# A nanobody against a Rotaria PDZ domain-containing protein

Target sequence: MCQELPTFDYKDHWQEEEIVLERSSNDNDTSLGFRIAGGNDQPFVENFTSIIVIHITENGLVDRDGRLKLYDIILRVNGVDYSNIKHQTAVRILKMSRNIVQLLIRRLVPQLIEVIELKYSNGN

Starting nanobody (VHH): QLQLVESGGGLVQAGGSMRLSCAASRNIEFFTVGWHRQAPGKQRELVAKIEFTKTAYADSVKGRFTISRDNTKNTVYLQMNSLKVEDTAVYYCAAYIVALALDYWGQGTQVTVSS

Structure prediction before any mutation:
């Protein structure tokens, strides 16, 4: 955003994963146990409108499943495109979901995360 | 646009103290915030960082510098005690989220420690 990361073509450094969450029939009204930020009307920061996971509730459904991670970018929920969506619409679709919630997410590959972390750990 | 503005730098005698501030234009609660410094002719180095409540320090400043944050003011502080001439540098504030490949840097504030 303000500063470009070193020399990598970042298109090759993102991965996508499909995650299918299942509520039990007894838990249909229960929160999935995560919160989102973003949306085309409420960017997380200027020019960052992606829907991202900003909190995972300890021992909630998502936490117990273990595949969804903090800062995952949500691209799709039950076939609905999340890449250009209003914040409250994104929240409502997740709340209205039934037993099966199919998420497509995007995150940085682990190798790039490690390189970036080294950049900020020792200076240089 | 997230902007970071450092303040509090200036001239101080060796053995003295100084407090730097990094004011963000919006909430940076979810960002890791680091103070980095660059002395003339040297590479920029990490001095201290804070991620939520977890802190880390360069060995050269441990016990002398303390990083803290006040999320209600969108501000991160660096308290510098027992200053040495070798602490002379431009000090930069950076806020970043590695998982999102986001980083933002301030313009820097000069700290000069005279003997």
């Amino acid at each position: 955003m303000c500063q470009e990361l070193p020399t990598f073509d970042y298109k090759d450094h993102w991965q996508e994963e499909e995650i299918v969450l299942e509520r039990s029939s007894n838990d249909n009204d229960t929160s999935l146990g995560f919160r989102i930020a973003g949306g085309n009307d409420q960017p997380f920061v200027e020019n960052f409108t992606s829907i991202i996971v900003i909190h995972i509730t300890e021992n909630g459904l998502v936490d117990r499943d273990g595949r969804l991670k903090l800062y995952d970018i949500i691209l799709r929920v039950n076939g609905v495109d999340y890449s250009n969506i209003k914040h409250q619409t994104a929240v409502r679709i997740l709340k209205m979901s039934r037993n099966i919630v199919q998420l497509l997410i995007r995150r940085l590959v682990p190798q790039l995360i490690e390189v970036i972390e080294l950049k900020y750990s020792n200076g240089n | 646009q997230l902007q970071l503005v450092e303040s509090g730098g200036g001239l101080v005698q060796a053995g003295g103290s100084m407090r730097l501030s990094c004011a963000a234009s919006r909430n940076i609660e979810f960002f890791t915030v680091g103070w980095h410094r660059q002395a003339p002719g040297k590479q920029r180095e990490l001095v201290a960082k804070i991620e939520f409540t977890k802190t880390a320090y360069a060995d050269s400043v441990k016990g002398r510098f303390t990083i803290s944050r006040d999320n209600t003011k969108n501000t991160v502080y660096l308290q510098m005690n027992s200053l040495k001439v070798e602490d002379t540098a431009v000090y930069y504030c950076a806020a970043y989220i590695v998982a999102l490949a986001l980083d933002y840097w301030g313009q820097g504030t000069q700290v000069t420690v005279s003997s």

The target was a PDZ domain-containing protein from Rotaria, possibly one domain of it, and the site had two main parts. A hydrophobic patch, formed by target Phe44, Val45, Phe48, Ile52, Ile54 and Tyr71, met the binder's Phe30 and Phe31 in CDR1 and its Ile97, Ala99, Leu100 and Leu102 in CDR3. A target helix carrying Ile113, Ile116, Glu117 and Tyr120 met the binder's Tyr96, Val98 and Asp103 in CDR3 and Trp105 in the framework. Numbering is sequential along each chain and follows no antibody scheme.

All structures and outcomes here were computed predictions, and none was tested by experiment.

## The CDR3 rim and the hydrophobic patch

Trial 1, A101G, ranked lower than the starting nanobody, which remained the working design. Binder Ala101 had only grazed target Leu5 and Leu108, and glycine was similarly marginal beside target Tyr10 and Leu108. Binder Arg26 gained a hydrogen bond to the backbone of target Phe44. The contacts did not explain the drop, though glycine may have made the loop too flexible.

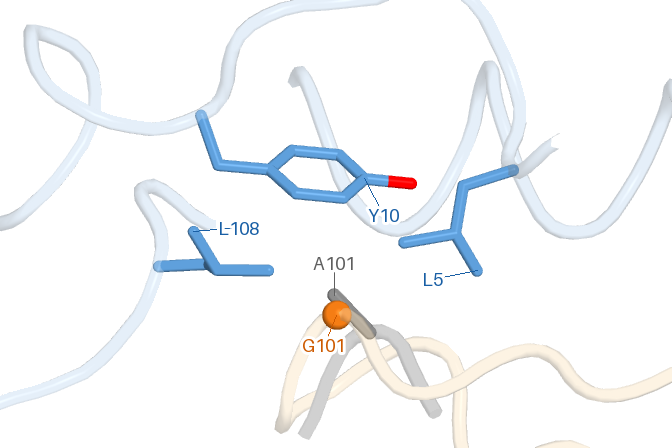
A101G near target Leu5, Tyr10 and Leu108, with the old side chain in gray, the new residue in orange and target residues in blue. Dashes in these pictures mark polar contacts in a single prediction; a bond that most other predictions lack is treated as absent in the text.

With D103Y in trial 2, predicted affinity fell. Binder Asp103 had rested against target Tyr120 and hydrogen-bonded to it. Tyrosine extended the packing to target Leu5 and Ile116 but lost the bond, suggesting that polar pairing mattered more here than added surface.

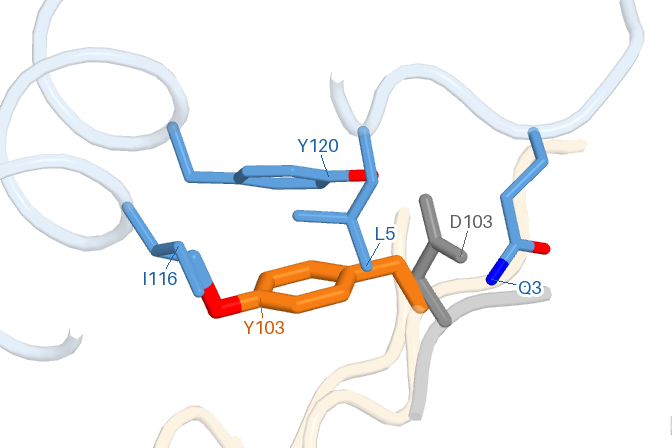
D103Y with target Leu5, Ile116 and Tyr120.

Trial 3 made F31T, and the modelled interface deteriorated sharply. Binder Phe31 had lain against target Phe44 and Val45, whereas the variant could not be placed reliably. A small polar side chain probably could not replace the ring on this nonpolar surface.

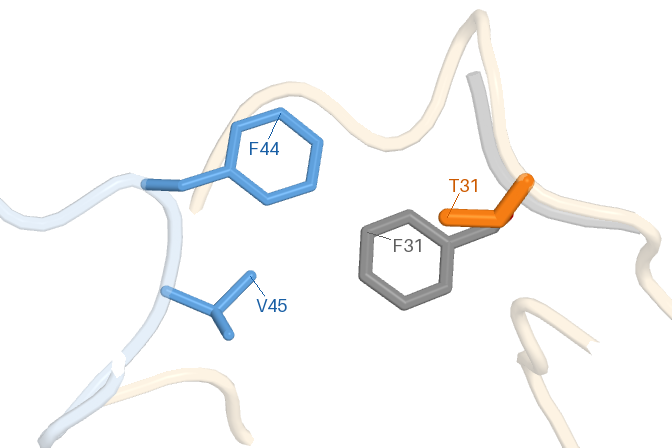
F31T with target Phe44 and Val45.

V98P+A101W, in trial 4, ranked about level with the working design and was not kept. Binder Val98 had touched target Ile113, Ile116, Glu117 and Tyr120, of which proline retained only Ile116 and Glu117. Tryptophan reached well beyond the old alanine, packing against target His13, Leu108, Leu112 and Ile116. A gain may have offset a loss, but neither substitution was tried alone.

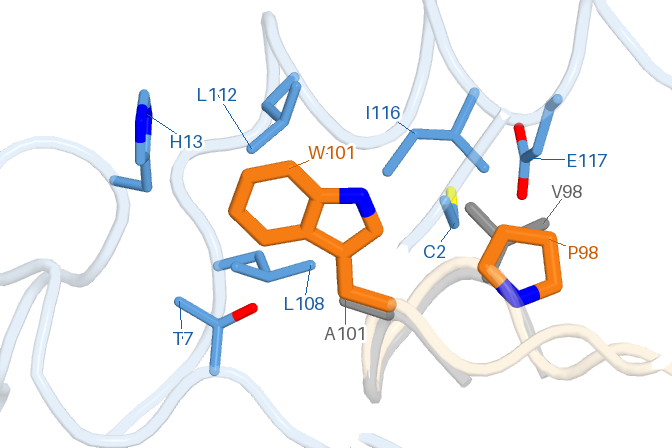
V98P+A101W with target His13, Leu108, Leu112, Ile116 and Glu117.

In trial 5, A99Y+L100W was computed to be highly unfavorable. Binder Ala99 had touched target Tyr71, while binder Leu100 sat among target Phe44, Phe48, Ile52, Tyr71 and Ile73. With both enlarged, no dependable binding mode emerged, perhaps because the rings crowded the patch.

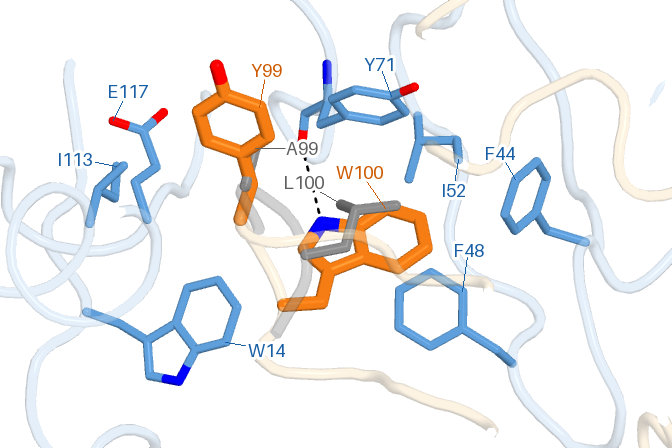
A99Y+L100W with target Phe44, Phe48, Ile52 and Tyr71.

Trial 6, T53S+A101G, was inferior by the score. Binder position 53, in CDR2, made no stable target contact as either residue, and Gly101 again skimmed target Tyr10 and Leu108. Despite a new hydrogen bond from binder Lys49 to target Ser121, the result resembled A101G alone, so the glycine could have accounted for it.

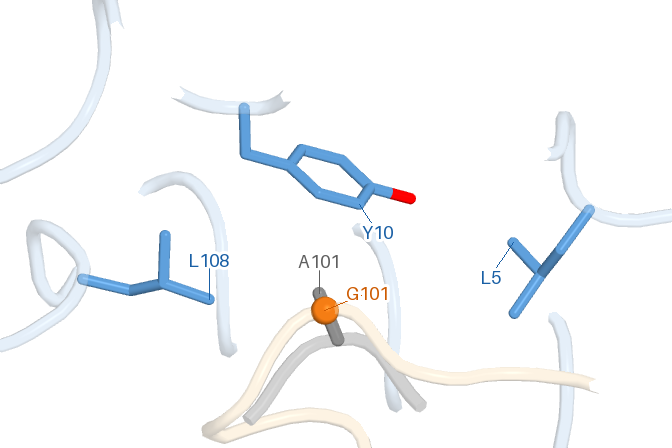
A101G from trial 6 with target Leu5, Tyr10 and Leu108.

## CDR1 beside target Phe44 and Ile54

Trial 7 combined F30Y+L102I and ranked higher, becoming the working design. Like the phenylalanine before it, binder Tyr30 packed against target Phe44 and Ile54 and made a backbone hydrogen bond to target Tyr71. Binder Leu102 had leaned on target Phe44 and Phe48, while isoleucine only brushed target Phe44, Val45 and Tyr120. These contacts offered no clear reason for the gain, and neither substitution could be credited separately.

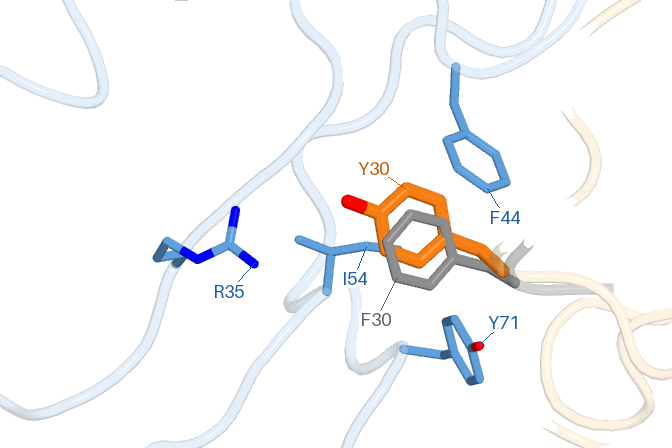
F30Y with target Arg35, Phe44, Ile54 and Tyr71.

With Y30L in trial 8, predicted affinity rose, and the working design now carried Leu30 and Ile102. Leucine preserved the packing against target Phe44 and Ile54 and the backbone bond to target Tyr71. The position therefore did not need an aromatic ring. A smaller aliphatic group may have fitted more easily, although its partners were unchanged.

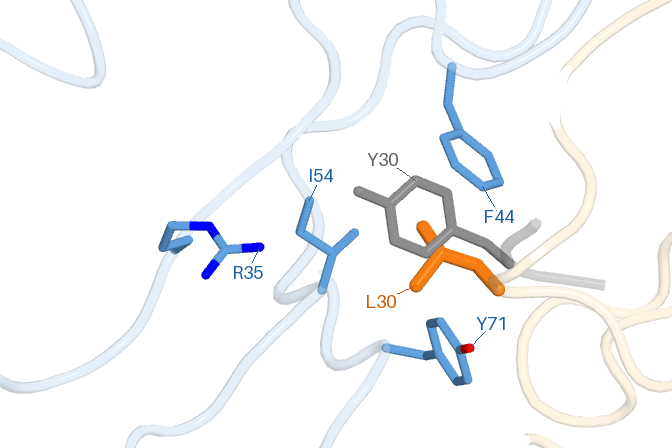
Y30L with target Arg35, Phe44, Ile54 and Tyr71.

## CDR3 between the patch and the helix

A58H+L100V, in trial 9, ranked far lower. Binder position 58 had no lasting target contact before or after. Valine at 100 still reached target Phe48 and Ile52 but lost leucine's contacts with target Phe44 and Tyr71, and binder Phe31 also came away from Phe44. The shortened side chain was the likelier cause, though it was not isolated.

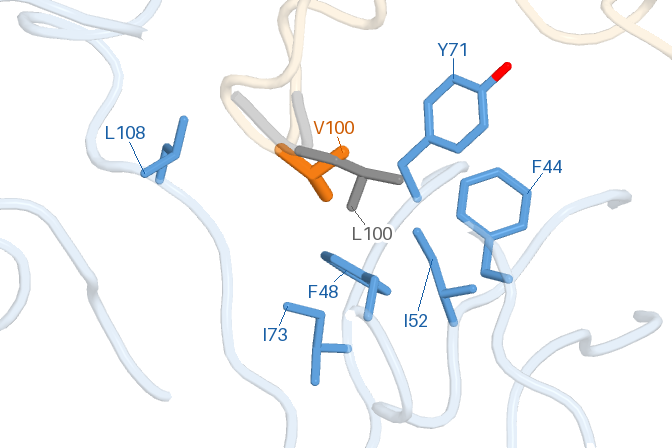
L100V with target Phe44, Phe48, Ile52 and Tyr71.

Trial 10, D103S, was computed to be unfavorable. In the current working design, binder Asp103 formed a salt bridge with target Lys119 as well as packing against and hydrogen-bonding to target Tyr120. Serine kept only the hydrogen bond, so a neutral hydroxyl appeared to be an incomplete substitute for the carboxylate.

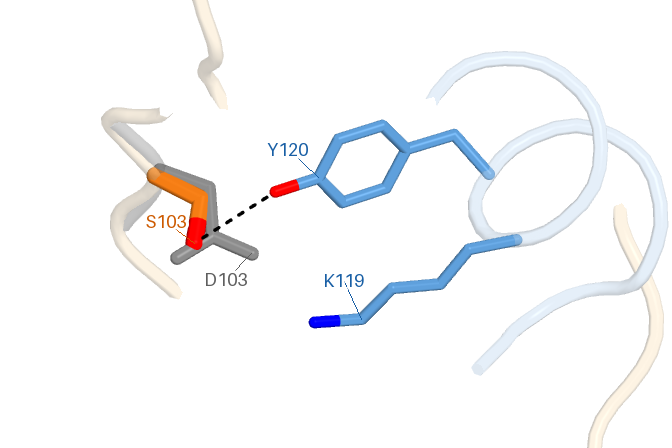
D103S with target Lys119 and Tyr120.

D103T followed in trial 11 and ranked lower. Threonine held both the bond and the packing with target Tyr120, but the salt bridge was gone and binder Trp105 lost contact with that tyrosine. Together with the serine result, this pointed to the value of the negative charge.

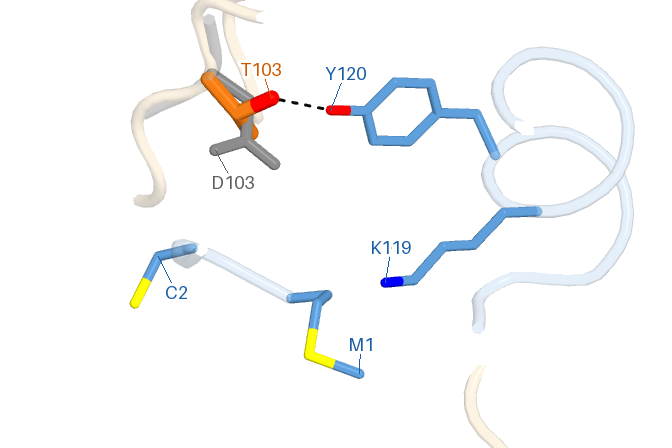
D103T with target Lys119 and Tyr120.

Trial 12 made Y96M, and predicted affinity fell steeply. Methionine still touched target Tyr120, as binder Tyr96 had. However, binder Val98 lost that same partner, and binder Asp103 lost its salt bridge to target Lys119. The rigid ring at 96 may have helped align its neighbors against the helix.

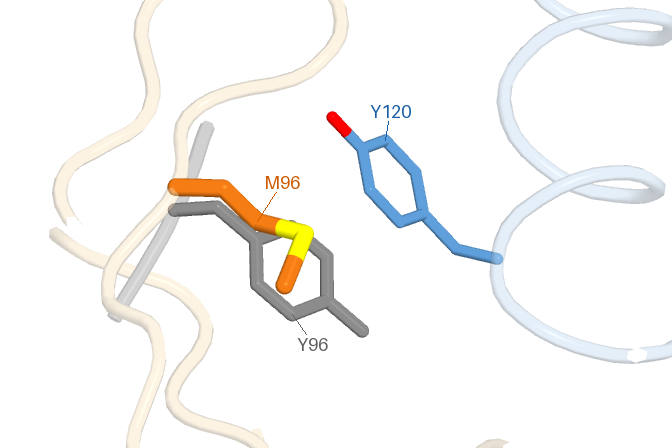
Y96M with target Tyr120.

In trial 13, V98I+D103A was inferior by the score. Isoleucine retained valine's partners on the helix, but alanine, unable to make aspartate's polar bonds, gave up target Lys119 and Tyr120 and touched target Leu5. The nanobody shifted, and its His36 and Trp105 left target Tyr120. This was consistent with the other replacements of Asp103 and left the effect of isoleucine unresolved.

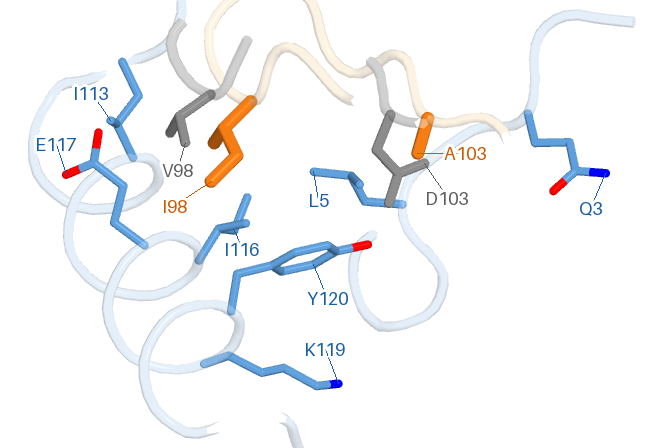
V98I+D103A with target Leu5, Ile113, Ile116, Glu117, Lys119 and Tyr120.

## The nonpolar contacts of CDR1 and CDR3

Trial 14, F31Y, ranked much lower. Binder Phe31 had packed against target Phe44, but tyrosine met target Val45 in an altered pose. Binder Leu30 lost target Ile54 and its bond to target Tyr71, and binder Ile97 lost target Phe44. A new salt bridge from binder Arg26 to target Glu46 did not compensate. The added hydroxyl was apparently hard to accommodate in the earlier arrangement.

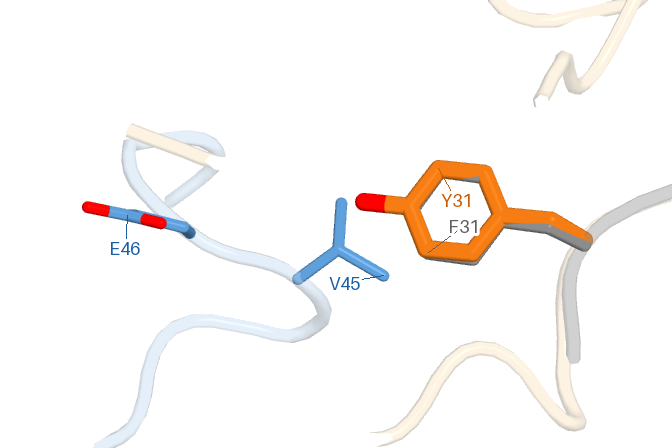
F31Y with target Val45 and Glu46, the old binder superimposed on the new pose.

With V98Q in trial 15, the modelled interface deteriorated greatly. Glutamine kept target Ile116 and Glu117 but lost valine's contacts with target Ile113 and Tyr120. Proline had lost the same partners without a net penalty, so either the polar amide suited this largely nonpolar face poorly, or binder Trp101 had compensated in trial 4.

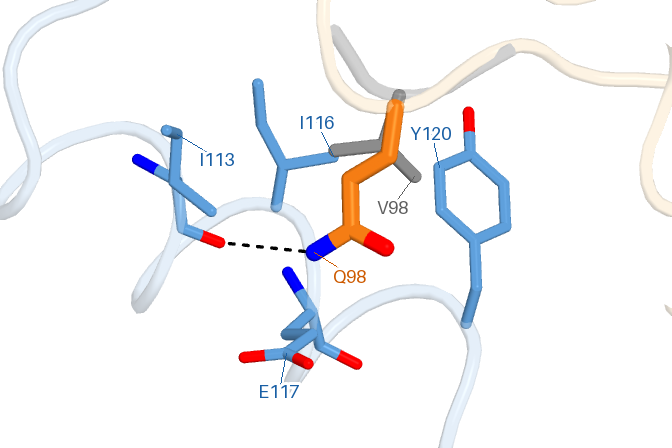
V98Q with target Ile113, Ile116, Glu117 and Tyr120.

L100R+D103I, in trial 16, was computed to be strongly unfavorable, and its placement on the target was uncertain. Arginine brought a charge to where binder Leu100 had filled the hydrophobic patch, while isoleucine removed the carboxylate that paired with target Lys119 and Tyr120. Both could have contributed.

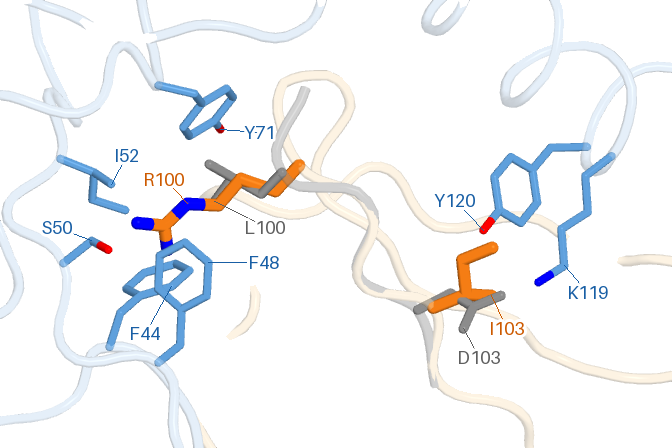
L100R+D103I superimposed on the earlier design's pose, with target Phe44, Phe48, Ile52, Tyr71, Lys119 and Tyr120.

Trial 17 made L100W alone, which was far inferior by the score. Tryptophan matched leucine's contacts with target Phe44, Phe48, Ile52 and Tyr71 and added a hydrogen bond to the backbone of Tyr71, but the nanobody moved. The bulky indole probably fitted only at the expense of the overall pose, which may also have mattered in trial 5.

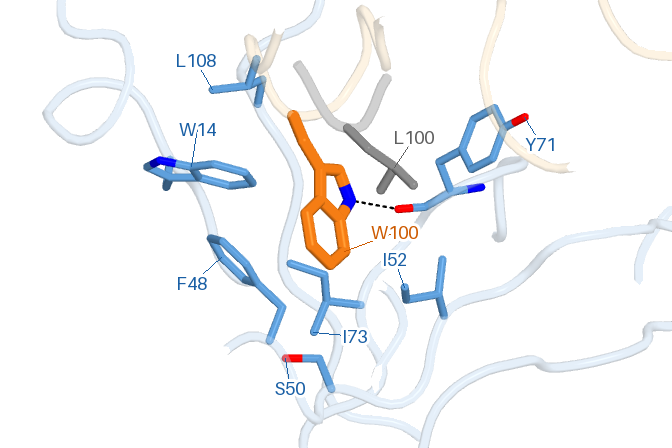
L100W with target Trp14, Phe48, Ile52 and Tyr71.

With Y57L+I97W in trial 18, predicted affinity fell sharply, and no trustworthy pose was found. Binder Tyr57 had made no consistent contact, whereas binder Ile97 had sat against target Phe44 and Tyr71. Crowding by tryptophan was plausible, but an indirect effect of the CDR2 substitution could not be excluded.

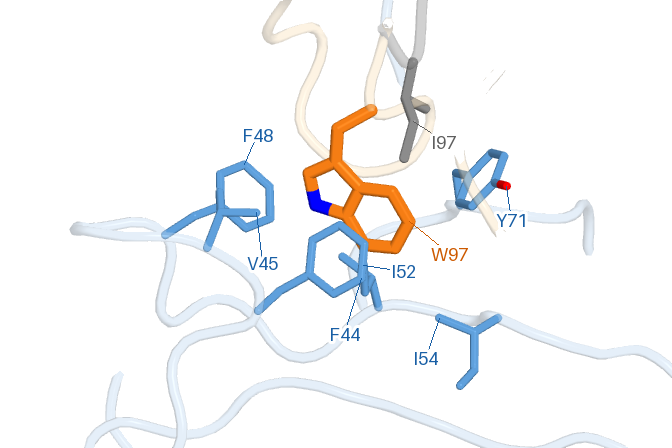
I97W superimposed on the earlier design's pose, with target Phe44, Ile52, Ile54 and Tyr71.

Trial 19, R26T+I102T, ranked far lower. In the working design, binder Arg26 hydrogen-bonded to the backbone of target Phe44, and binder Ile102 had settled against the same residue. Neither threonine held a stable contact. Lost reach at 26 and lost hydrophobic surface at 102 were both possible causes.

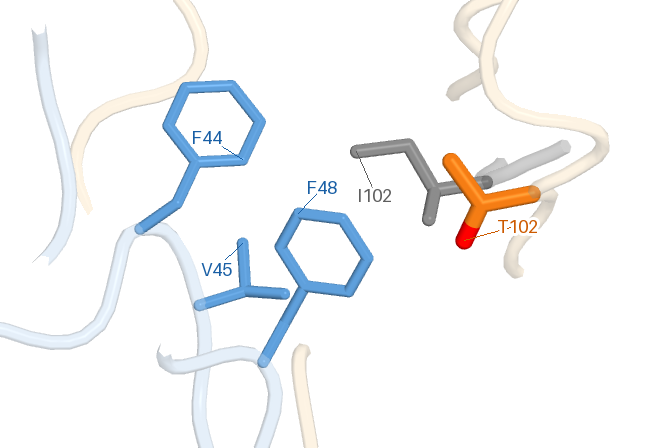
I102T with target Phe44, Val45 and Phe48.

## The whole interface

The best design came from trial 8 and differed from the start by F30L+L102I. It ranked far higher than the starting nanobody, and its interface was predicted with confidence.

Final sequence: QLQLVESGGGLVQAGGSMRLSCAASRNIELFTVGWHRQAPGKQRELVAKIEFTKTAYADSVKGRFTISRDNTKNTVYLQMNSLKVEDTAVYYCAAYIVALAIDYWGQGTQVTVSS

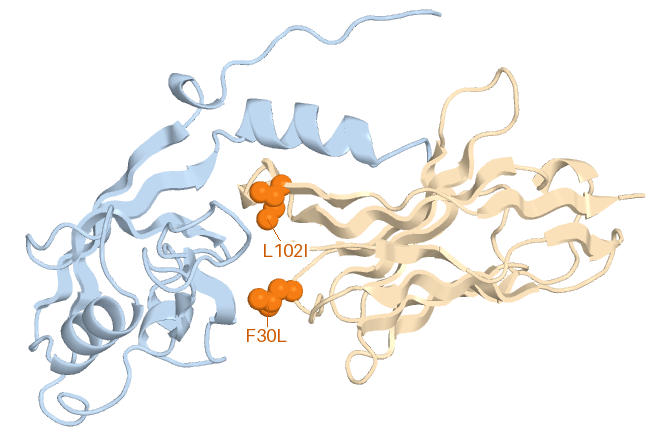
The final complex, with the target in pale blue, the binder in pale orange and the side chains of F30L+L102I as orange spheres.

On the patch around target Phe44 and Tyr71, the predictions favored nonpolar binder side chains of closely matched size: Leu30, Phe31 and Leu100. Leucine outranked tyrosine at 30, whereas threonine or tyrosine at 31 and tryptophan at 100 were heavily penalized. Binder Ile97, Ala99 and Ile102 completed this surface, with Arg26 bonding at its edge, although these were changed only in pairs.

Against the target helix, the predictions favored an aromatic Tyr96, a compact hydrophobic Val98 and an acidic Asp103 able to engage target Lys119 and Tyr120, supported by the binder's framework His36 and Trp105. They argued against removing the charge at 103, placing glycine at 101, or bringing polar groups or extra bulk into the center of the interface, even when a larger side chain offered a new bond.